# Side-chain replacements in a minibinder against a family 108 glycoside hydrolase

The binder covers a largely helical surface near the C-terminus of the target, a glycoside hydrolase family 108 protein from Alphaproteobacteria. This surface mixes aliphatic side chains with polar and positively charged ones. All structures and binding outcomes described here are computational predictions, and none has been measured experimentally.

Target sequence: MTDDEILDRVLLYEGGYVNHANDKGGATNFGVTAATLGAWRNLGRKATSDEVRDMSRSEAIAIYKDRYITQPGFGVITDGNLKMIVIDCAVLYGPRRATIWLQTALGVSADGAIGNQTTTALAKADPKIVGRSILSQRVKRIHARVAEDPTQAVFLKGWLNRANDLLKYAA

Starting minibinder, 77 residues: MNELEKYLLFIVEFILKAADYFEKGDRNAGSKFFDLFLELFETYSKAYKSGSKEDFEEFKKKFEKIEKEFKELEKSL

Modelled complex:
């Protein structure tokens, strides 16, 4: 899978333009907020709801590439299936958490920043096994959250359903 | 369907075992437990989506088979 194909799958879950008449701060398109678009375009302000609505899909992909691939350093991941798993984790749980899960799966120091130790281990690893480890850690985190607060049990199925598509990439 | 949902917690235990072995650095064992989870979750998801008695009975049959395979794998490690 190419980076564009990965991001197309991620954007599928984020949906299109949303702006409720009563929520002026909440306009989003492709999951990109007015604040994010304003910063991306260097406007010195939030983007307007019209600017968010008119944002092209290709600009949204460029924002996601920067935020969830370039800045975290995930460009070093060459296996498309593993990269899909890591980027999905980064979008839902943040790039730092996704990096920690990757580093734990690789058996290196899990400091949340990709350096030489991480890239060296990644080059030697079986990406299928790494992906399985990352997804197992994700479920373990969900389970621990439910154990801390049993009212969260209703959300366990929802969290596992999101992972259902990702399980194909670790098969 | 309430019966099916209580099995979800048992299914989660299979992938938690995979997580434990991955954390120990035994990646082959982790992947074998992950394979058992994948097989079981496939039939769970089918039964959940259809809501049918046939799919639920097929899930229960698979669960019993996979539970036995899980226990045998634990003994072998």
């Amino acid at each position: 899978m190419t980076d564009d194909e990965i991001l197309d799958r991620v954007l599928l879950y984020e949906g299109g333009y949303v702006n409720h008449a009563n929520d002026k701060g909440g306009a989003t398109n492709f999951g990109v907020t007015a604040a994010t678009l304003g910063a991306w375009r260097n406007l010195g302000r939030k983007a307007t709801s019209d600017e968010v609505r008119d944002m092209s899909r290709s600009e949204a992909i460029a924002i996601y590439k920067d935020r969830y691939i370039t800045q975290p350093g995930f460009g070093v991941i060459t296996d498309g299936n593993l990269k899909m798993i890591v980027i999905d984790c980064a979008v839902l749980y943040g790039p730092r958490r996704a990096t920690i899960w990757l580093q734990t799966a690789l058996g290196v120091s899990a400091d949340g920043a990709i350096g030489n130790q991480t890239t060296t281990a990644l080059a030697k690893a079986d990406p299928k096994i790494v992906g399985r480890s990352i997804l197992s850690q994700r479920v373990k985190r969900i389970h621990a959250r439910v154990a801390e607060d049993p009212t969260q049990a209703v959300f366990l199925k929802g969290w596992l359903n999101r992972a259902n598509d990702l399980l194909k990439y670790a098969a | 369907m309430n019966e099916l949902e209580k099995y979800l917690l048992f299914i989660v235990e299979f992938i938690l075992k995979a997580a434990d072995y991955f954390e120990k650095g035994d990646r082959n064992a982790g992947s074998k437990f992950f394979d058992l989870f994948l097989e079981l979750f496939e039939t769970y998801s089918k039964a959940y989506k259809s809501g049918s008695k046939e799919d639920f009975e097929e899930f229960k049959k698979k669960f019993e088979k996979i539970e036995k395979e899980f226990k045998e794998l634990e003994k072998s490690l």

Helix 1 of the binder lies along target residues that include S136, V139, K140 and H143, while helix 2 meets target R132, L135, N164 and L167. Each round tests a replacement in the parent sequence, meaning the best design up to that point.

## Round 1: R27K

R27K is expected to leave binding about as it is. In helix 2, binder R27 rests against target I129 and hydrogen-bonds to the backbone of target A105 and L106. Lysine keeps the I129 contact but loses the hydrogen bonds, which therefore seem to contribute little. The parent sequence retains R27.

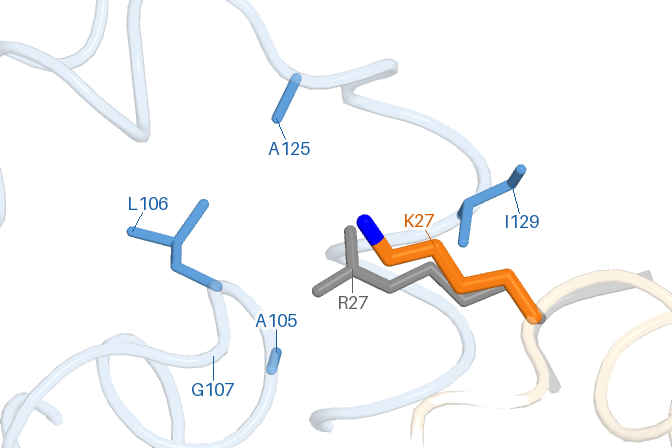
R27K beside target A105, L106, G107, A125 and I129, with the old side chain in gray, the new one in orange and target residues in blue. The close-ups each come from a single predicted structure, whose polar contacts are dashed; the description keeps to bonds found in a majority of the models.

## Round 2: I15L

The binder bearing I15L is predicted to engage the target far less tightly than the parent sequence does. Isoleucine at this helix 1 position touches target S136 and V139, whereas leucine reaches only V139. The pose shifts, and binder F34 loses contact with target L135. Since the two side chains differ in branching rather than size, the fit probably depends on shape. I15 stays.

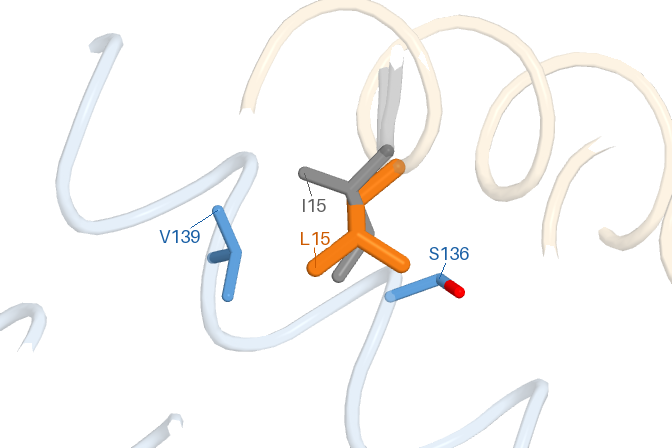
I15L with target S136 and V139.

## Round 3: F37Y

The F37Y variant is predicted to bind more strongly than the parent sequence. In helix 2, phenylalanine lies against target L167. Tyrosine preserves that contact and also touches and hydrogen-bonds to target N164, whose amide is a natural partner for a hydroxyl. Helix 1 gains contacts too: binder L9 with target L156, binder V12 with target L160, and binder A19 with target K140. The new bond and closer seating may both contribute. F37Y is carried forward.

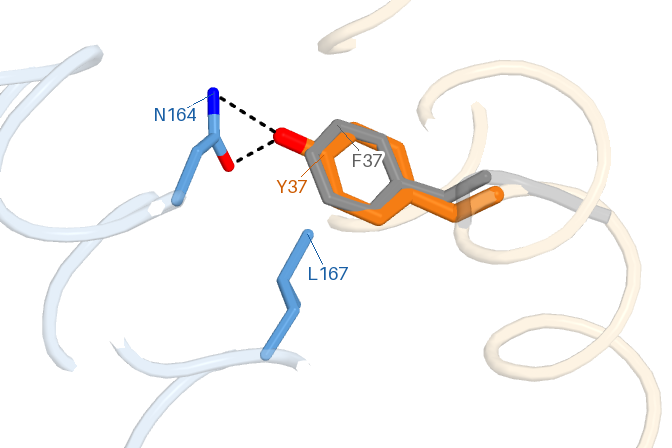
F37Y with target N164 and L167.

## Round 4: F34Y

Against the target, the F34Y form is predicted to perform worse than the parent sequence. Binder F34, in helix 2, sits among target R132, L135 and L167. Tyrosine gains a hydrogen bond to the L167 backbone but loses L135. Nearby, binder D35 loses its salt bridge to target R132, and binder S31 exchanges its backbone hydrogen bond to R132 for a different one. The hydroxyl apparently disturbs a site better suited to a nonpolar ring, and it is not kept.

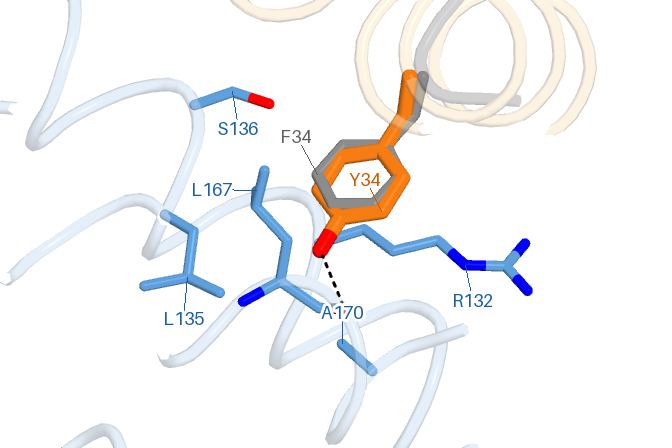
F34Y with target R132, L135, S136, L167 and A170.

## Round 5: D35R

D35R is expected to weaken binding. The helix 2 aspartate forms a salt bridge with target R132; arginine instead puts a positive charge beside it, which is probably repulsive. Binder V12 also loses target V139, and the bond from binder S31 rearranges as in round 4. D35 is retained.

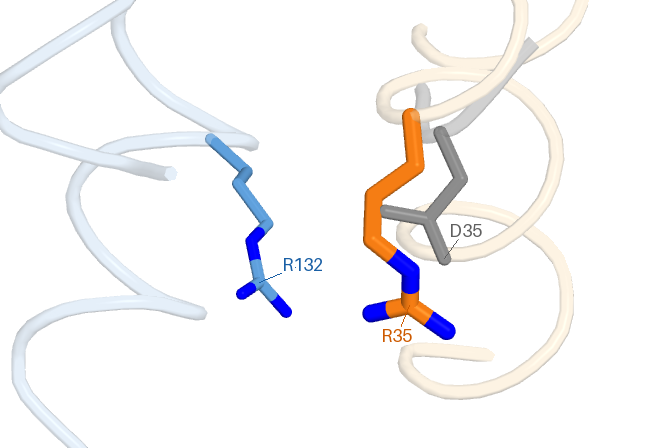
D35R with target R132.

## Round 6: F41M

The binder bearing F41M is predicted to engage the target more tightly than the parent sequence does. Both side chains reach from helix 2 to target N164 and L167, so the contacts do not explain the gain. Flexible methionine may simply settle there more easily than a rigid ring. F41M joins F37Y in the parent sequence.

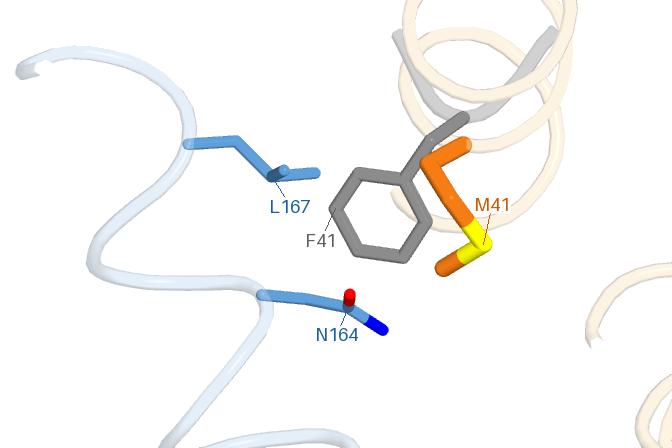
F41M with target N164 and L167.

## Round 7: L38A

The L38A variant is predicted to bind less strongly than the parent sequence. Binder L38, in helix 2, covers target L167 and the terminal A171, while alanine only grazes L167. The bond from binder S31 to target R132 again rearranges. Lost hydrophobic contact is the likely cost, and L38 stays.

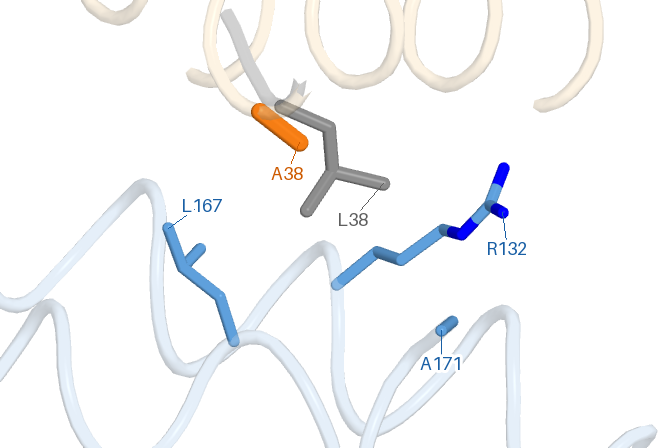
L38A with target R132, L167 and A171.

## Round 8: F34P

The F34P form is predicted to perform far worse than the parent sequence. In the current parent, the binder's ring contacts target R132, L135, L167 and A170; with proline, no reliable complex emerges. Proline removes the ring and, lacking a backbone amide hydrogen, may also distort helix 2. It is discarded.

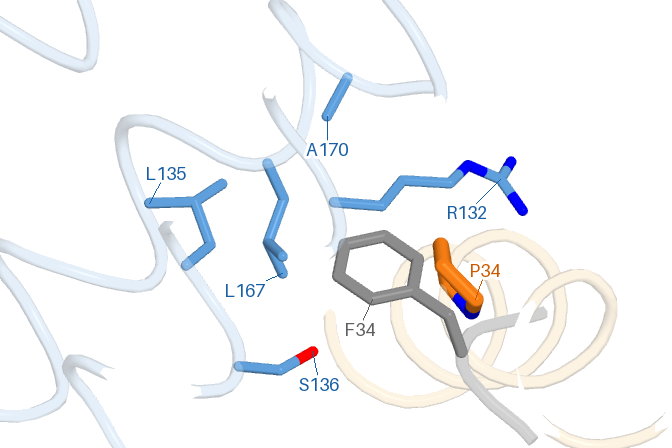
F34P laid onto the earlier design's pose, with target R132, L135, S136, L167 and A170.

## Round 9: F34R

F34R is expected to weaken binding greatly. The variant's placement on the target is too uncertain for contacts to be read. Arginine would bring a positive charge among the target's leucines and next to its R132. Together with tyrosine and proline, this suggests that the site favors a large, wholly nonpolar side chain. F34 remains.

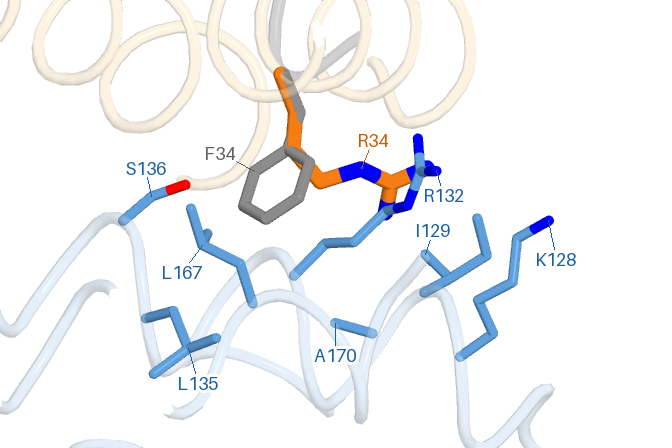
F34R laid onto the earlier design's pose, with target K128, I129, R132, L135, S136, L167 and A170.

## Round 10: A18N

The binder bearing A18N is predicted to engage the target far less tightly than the parent sequence does. Binder A18, in helix 1, only brushes target S136, and the asparagine variant yields no dependable pose. So light a contact does not explain the loss. Asparagine is larger, more polar and less favorable in helices, and may upset the binder's own packing. A18 is kept.

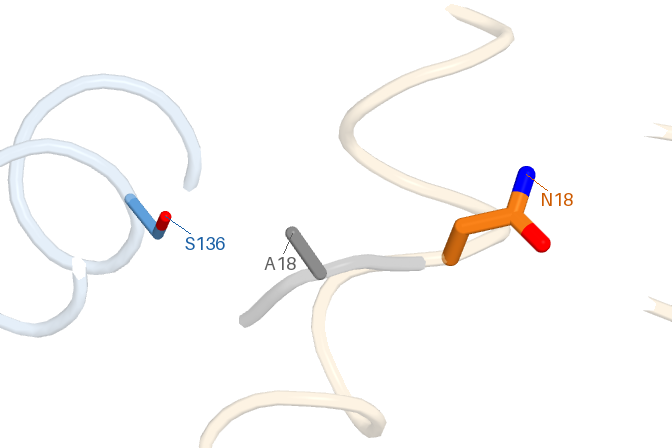
A18N laid onto the earlier design's pose, with target S136.

## Round 11: L38V

The L38V variant is predicted to bind less strongly than the parent sequence. Valine still touches target L167 but no longer reaches A171. Binder F34 loses target A170, binder M41 loses target L167, and the backbone hydrogen bond between binder S31 and target R132 disappears. As with alanine, a shorter side chain seems unable to fill this space, so leucine stays.

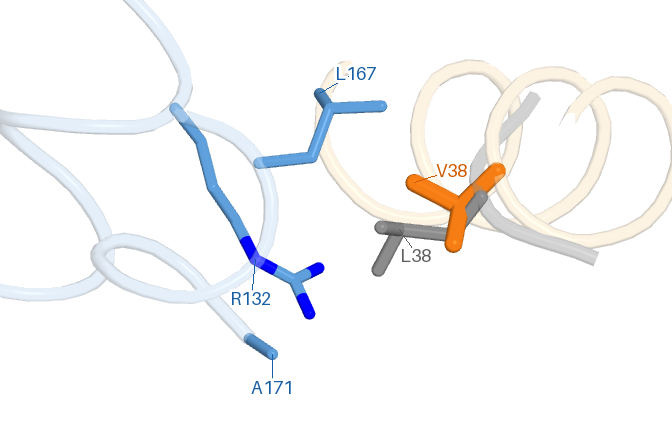
L38V with target R132, L167 and A171.

## Round 12: A19H

Against the target, the A19H form is predicted to perform far worse than the parent sequence. Binder A19, in helix 1, fits against target S136 and K140. Histidine keeps both, adds target Q137 and hydrogen-bonds to K140, but binder D20 loses its salt bridge to that lysine. The bulky ring plausibly crowds the site and diverts K140 from a better partner. A19 is retained.

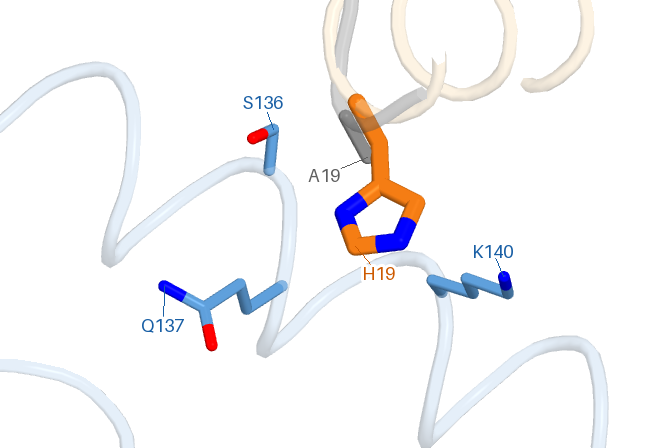
A19H with target S136, Q137 and K140.

## Round 13: D35G

D35G is expected to weaken binding. Glycine gives up the salt bridge to target R132 and makes no lasting target contact, while the bond from binder S31 rearranges. Because both glycine and arginine fare worse, loss of the charge pair is the simplest shared explanation, although glycine may also loosen the helix. D35 stays.

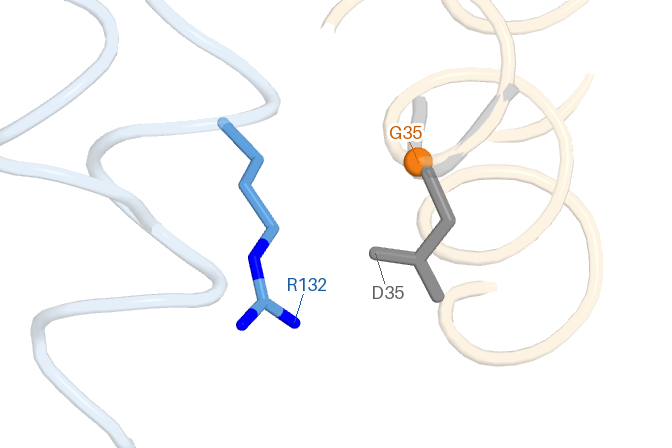
D35G with target R132.

## Round 14: L9F

The binder bearing L9F is predicted to engage the target about as tightly as the parent sequence does. Either residue at this helix 1 position rests on target L156, and the ring gains no new partner. The extra bulk appears tolerated but unrewarded, so L9 is kept.

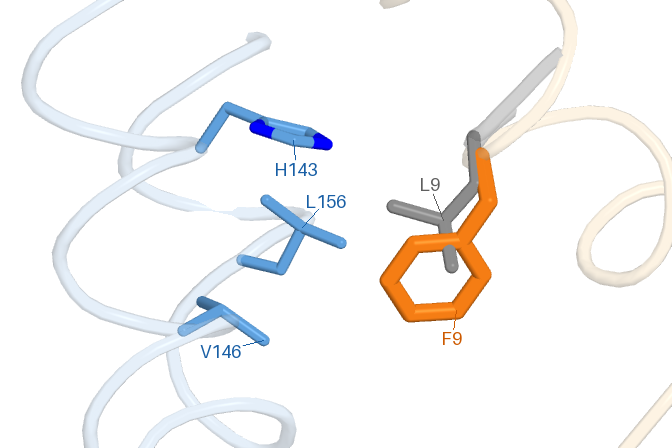
L9F with target H143, V146 and L156.

## Round 15: Y48D

The Y48D variant is predicted to bind more strongly than the parent sequence. In helix 2, tyrosine leans against target K157, whereas aspartate forms a salt bridge with it. Pairing with the lysine's charge apparently outweighs losing both the ring contact and the contact between binder F34 and target A170. Y48D is carried forward.

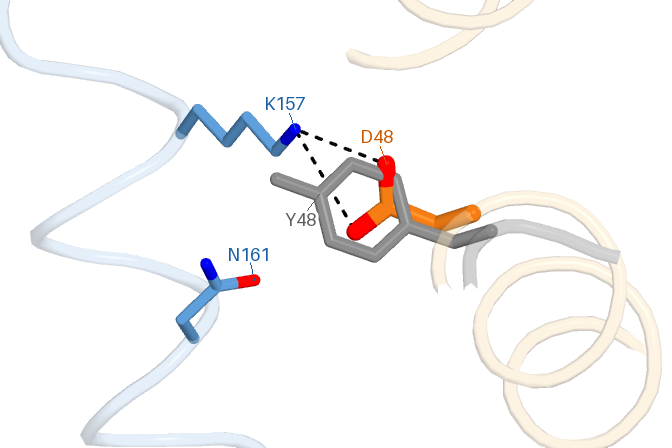
Y48D with target K157 and N161.

## The resulting design

The best design overall carries F37Y+F41M+Y48D. It is predicted to bind far better than the starting design, and its interface is modelled with confidence.

Final sequence: MNELEKYLLFIVEFILKAADYFEKGDRNAGSKFFDLYLELMETYSKADKSGSKEDFEEFKKKFEKIEKEFKELEKSL

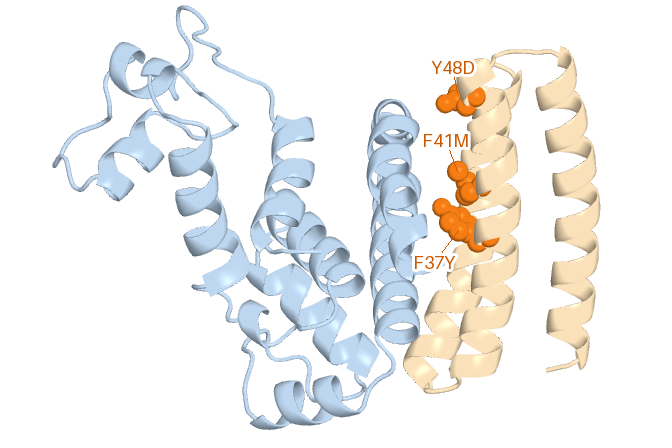
The whole final complex, with the target in pale blue, the binder in pale orange and the side chains that differ from the start as orange spheres.

## What the predictions favor on this target

The predictions favor a closely fitted nonpolar core. On binder helix 1, I15 suits target S136 and V139, and small alanines suit positions 18 and 19. On helix 2, binder F34, L38 and M41 gather around target L167, with phenylalanine, leucine and methionine each the best residue tried at its position. A hydroxyl is favored at binder position 37, where it can reach target N164.

Around this core, the target's positive charges favor acidic partners: binder D35 for R132 and binder D48 for K157. Binder E5 also pairs with target K157, and binder D20 and E23 with target K140, though these positions are untested, as are the nonpolar contacts of binder L8, V12, L16 and F22. Binder positions 9 and 27 tolerate the conservative changes tried.

The predictions disfavor altered branching at binder position 15, larger polar residues at 18 or 19, polar residues or proline at 34, loss of the acid at 35 and shortening at 38. They also disfavor a new hydrogen bond that comes at the expense of an existing salt bridge.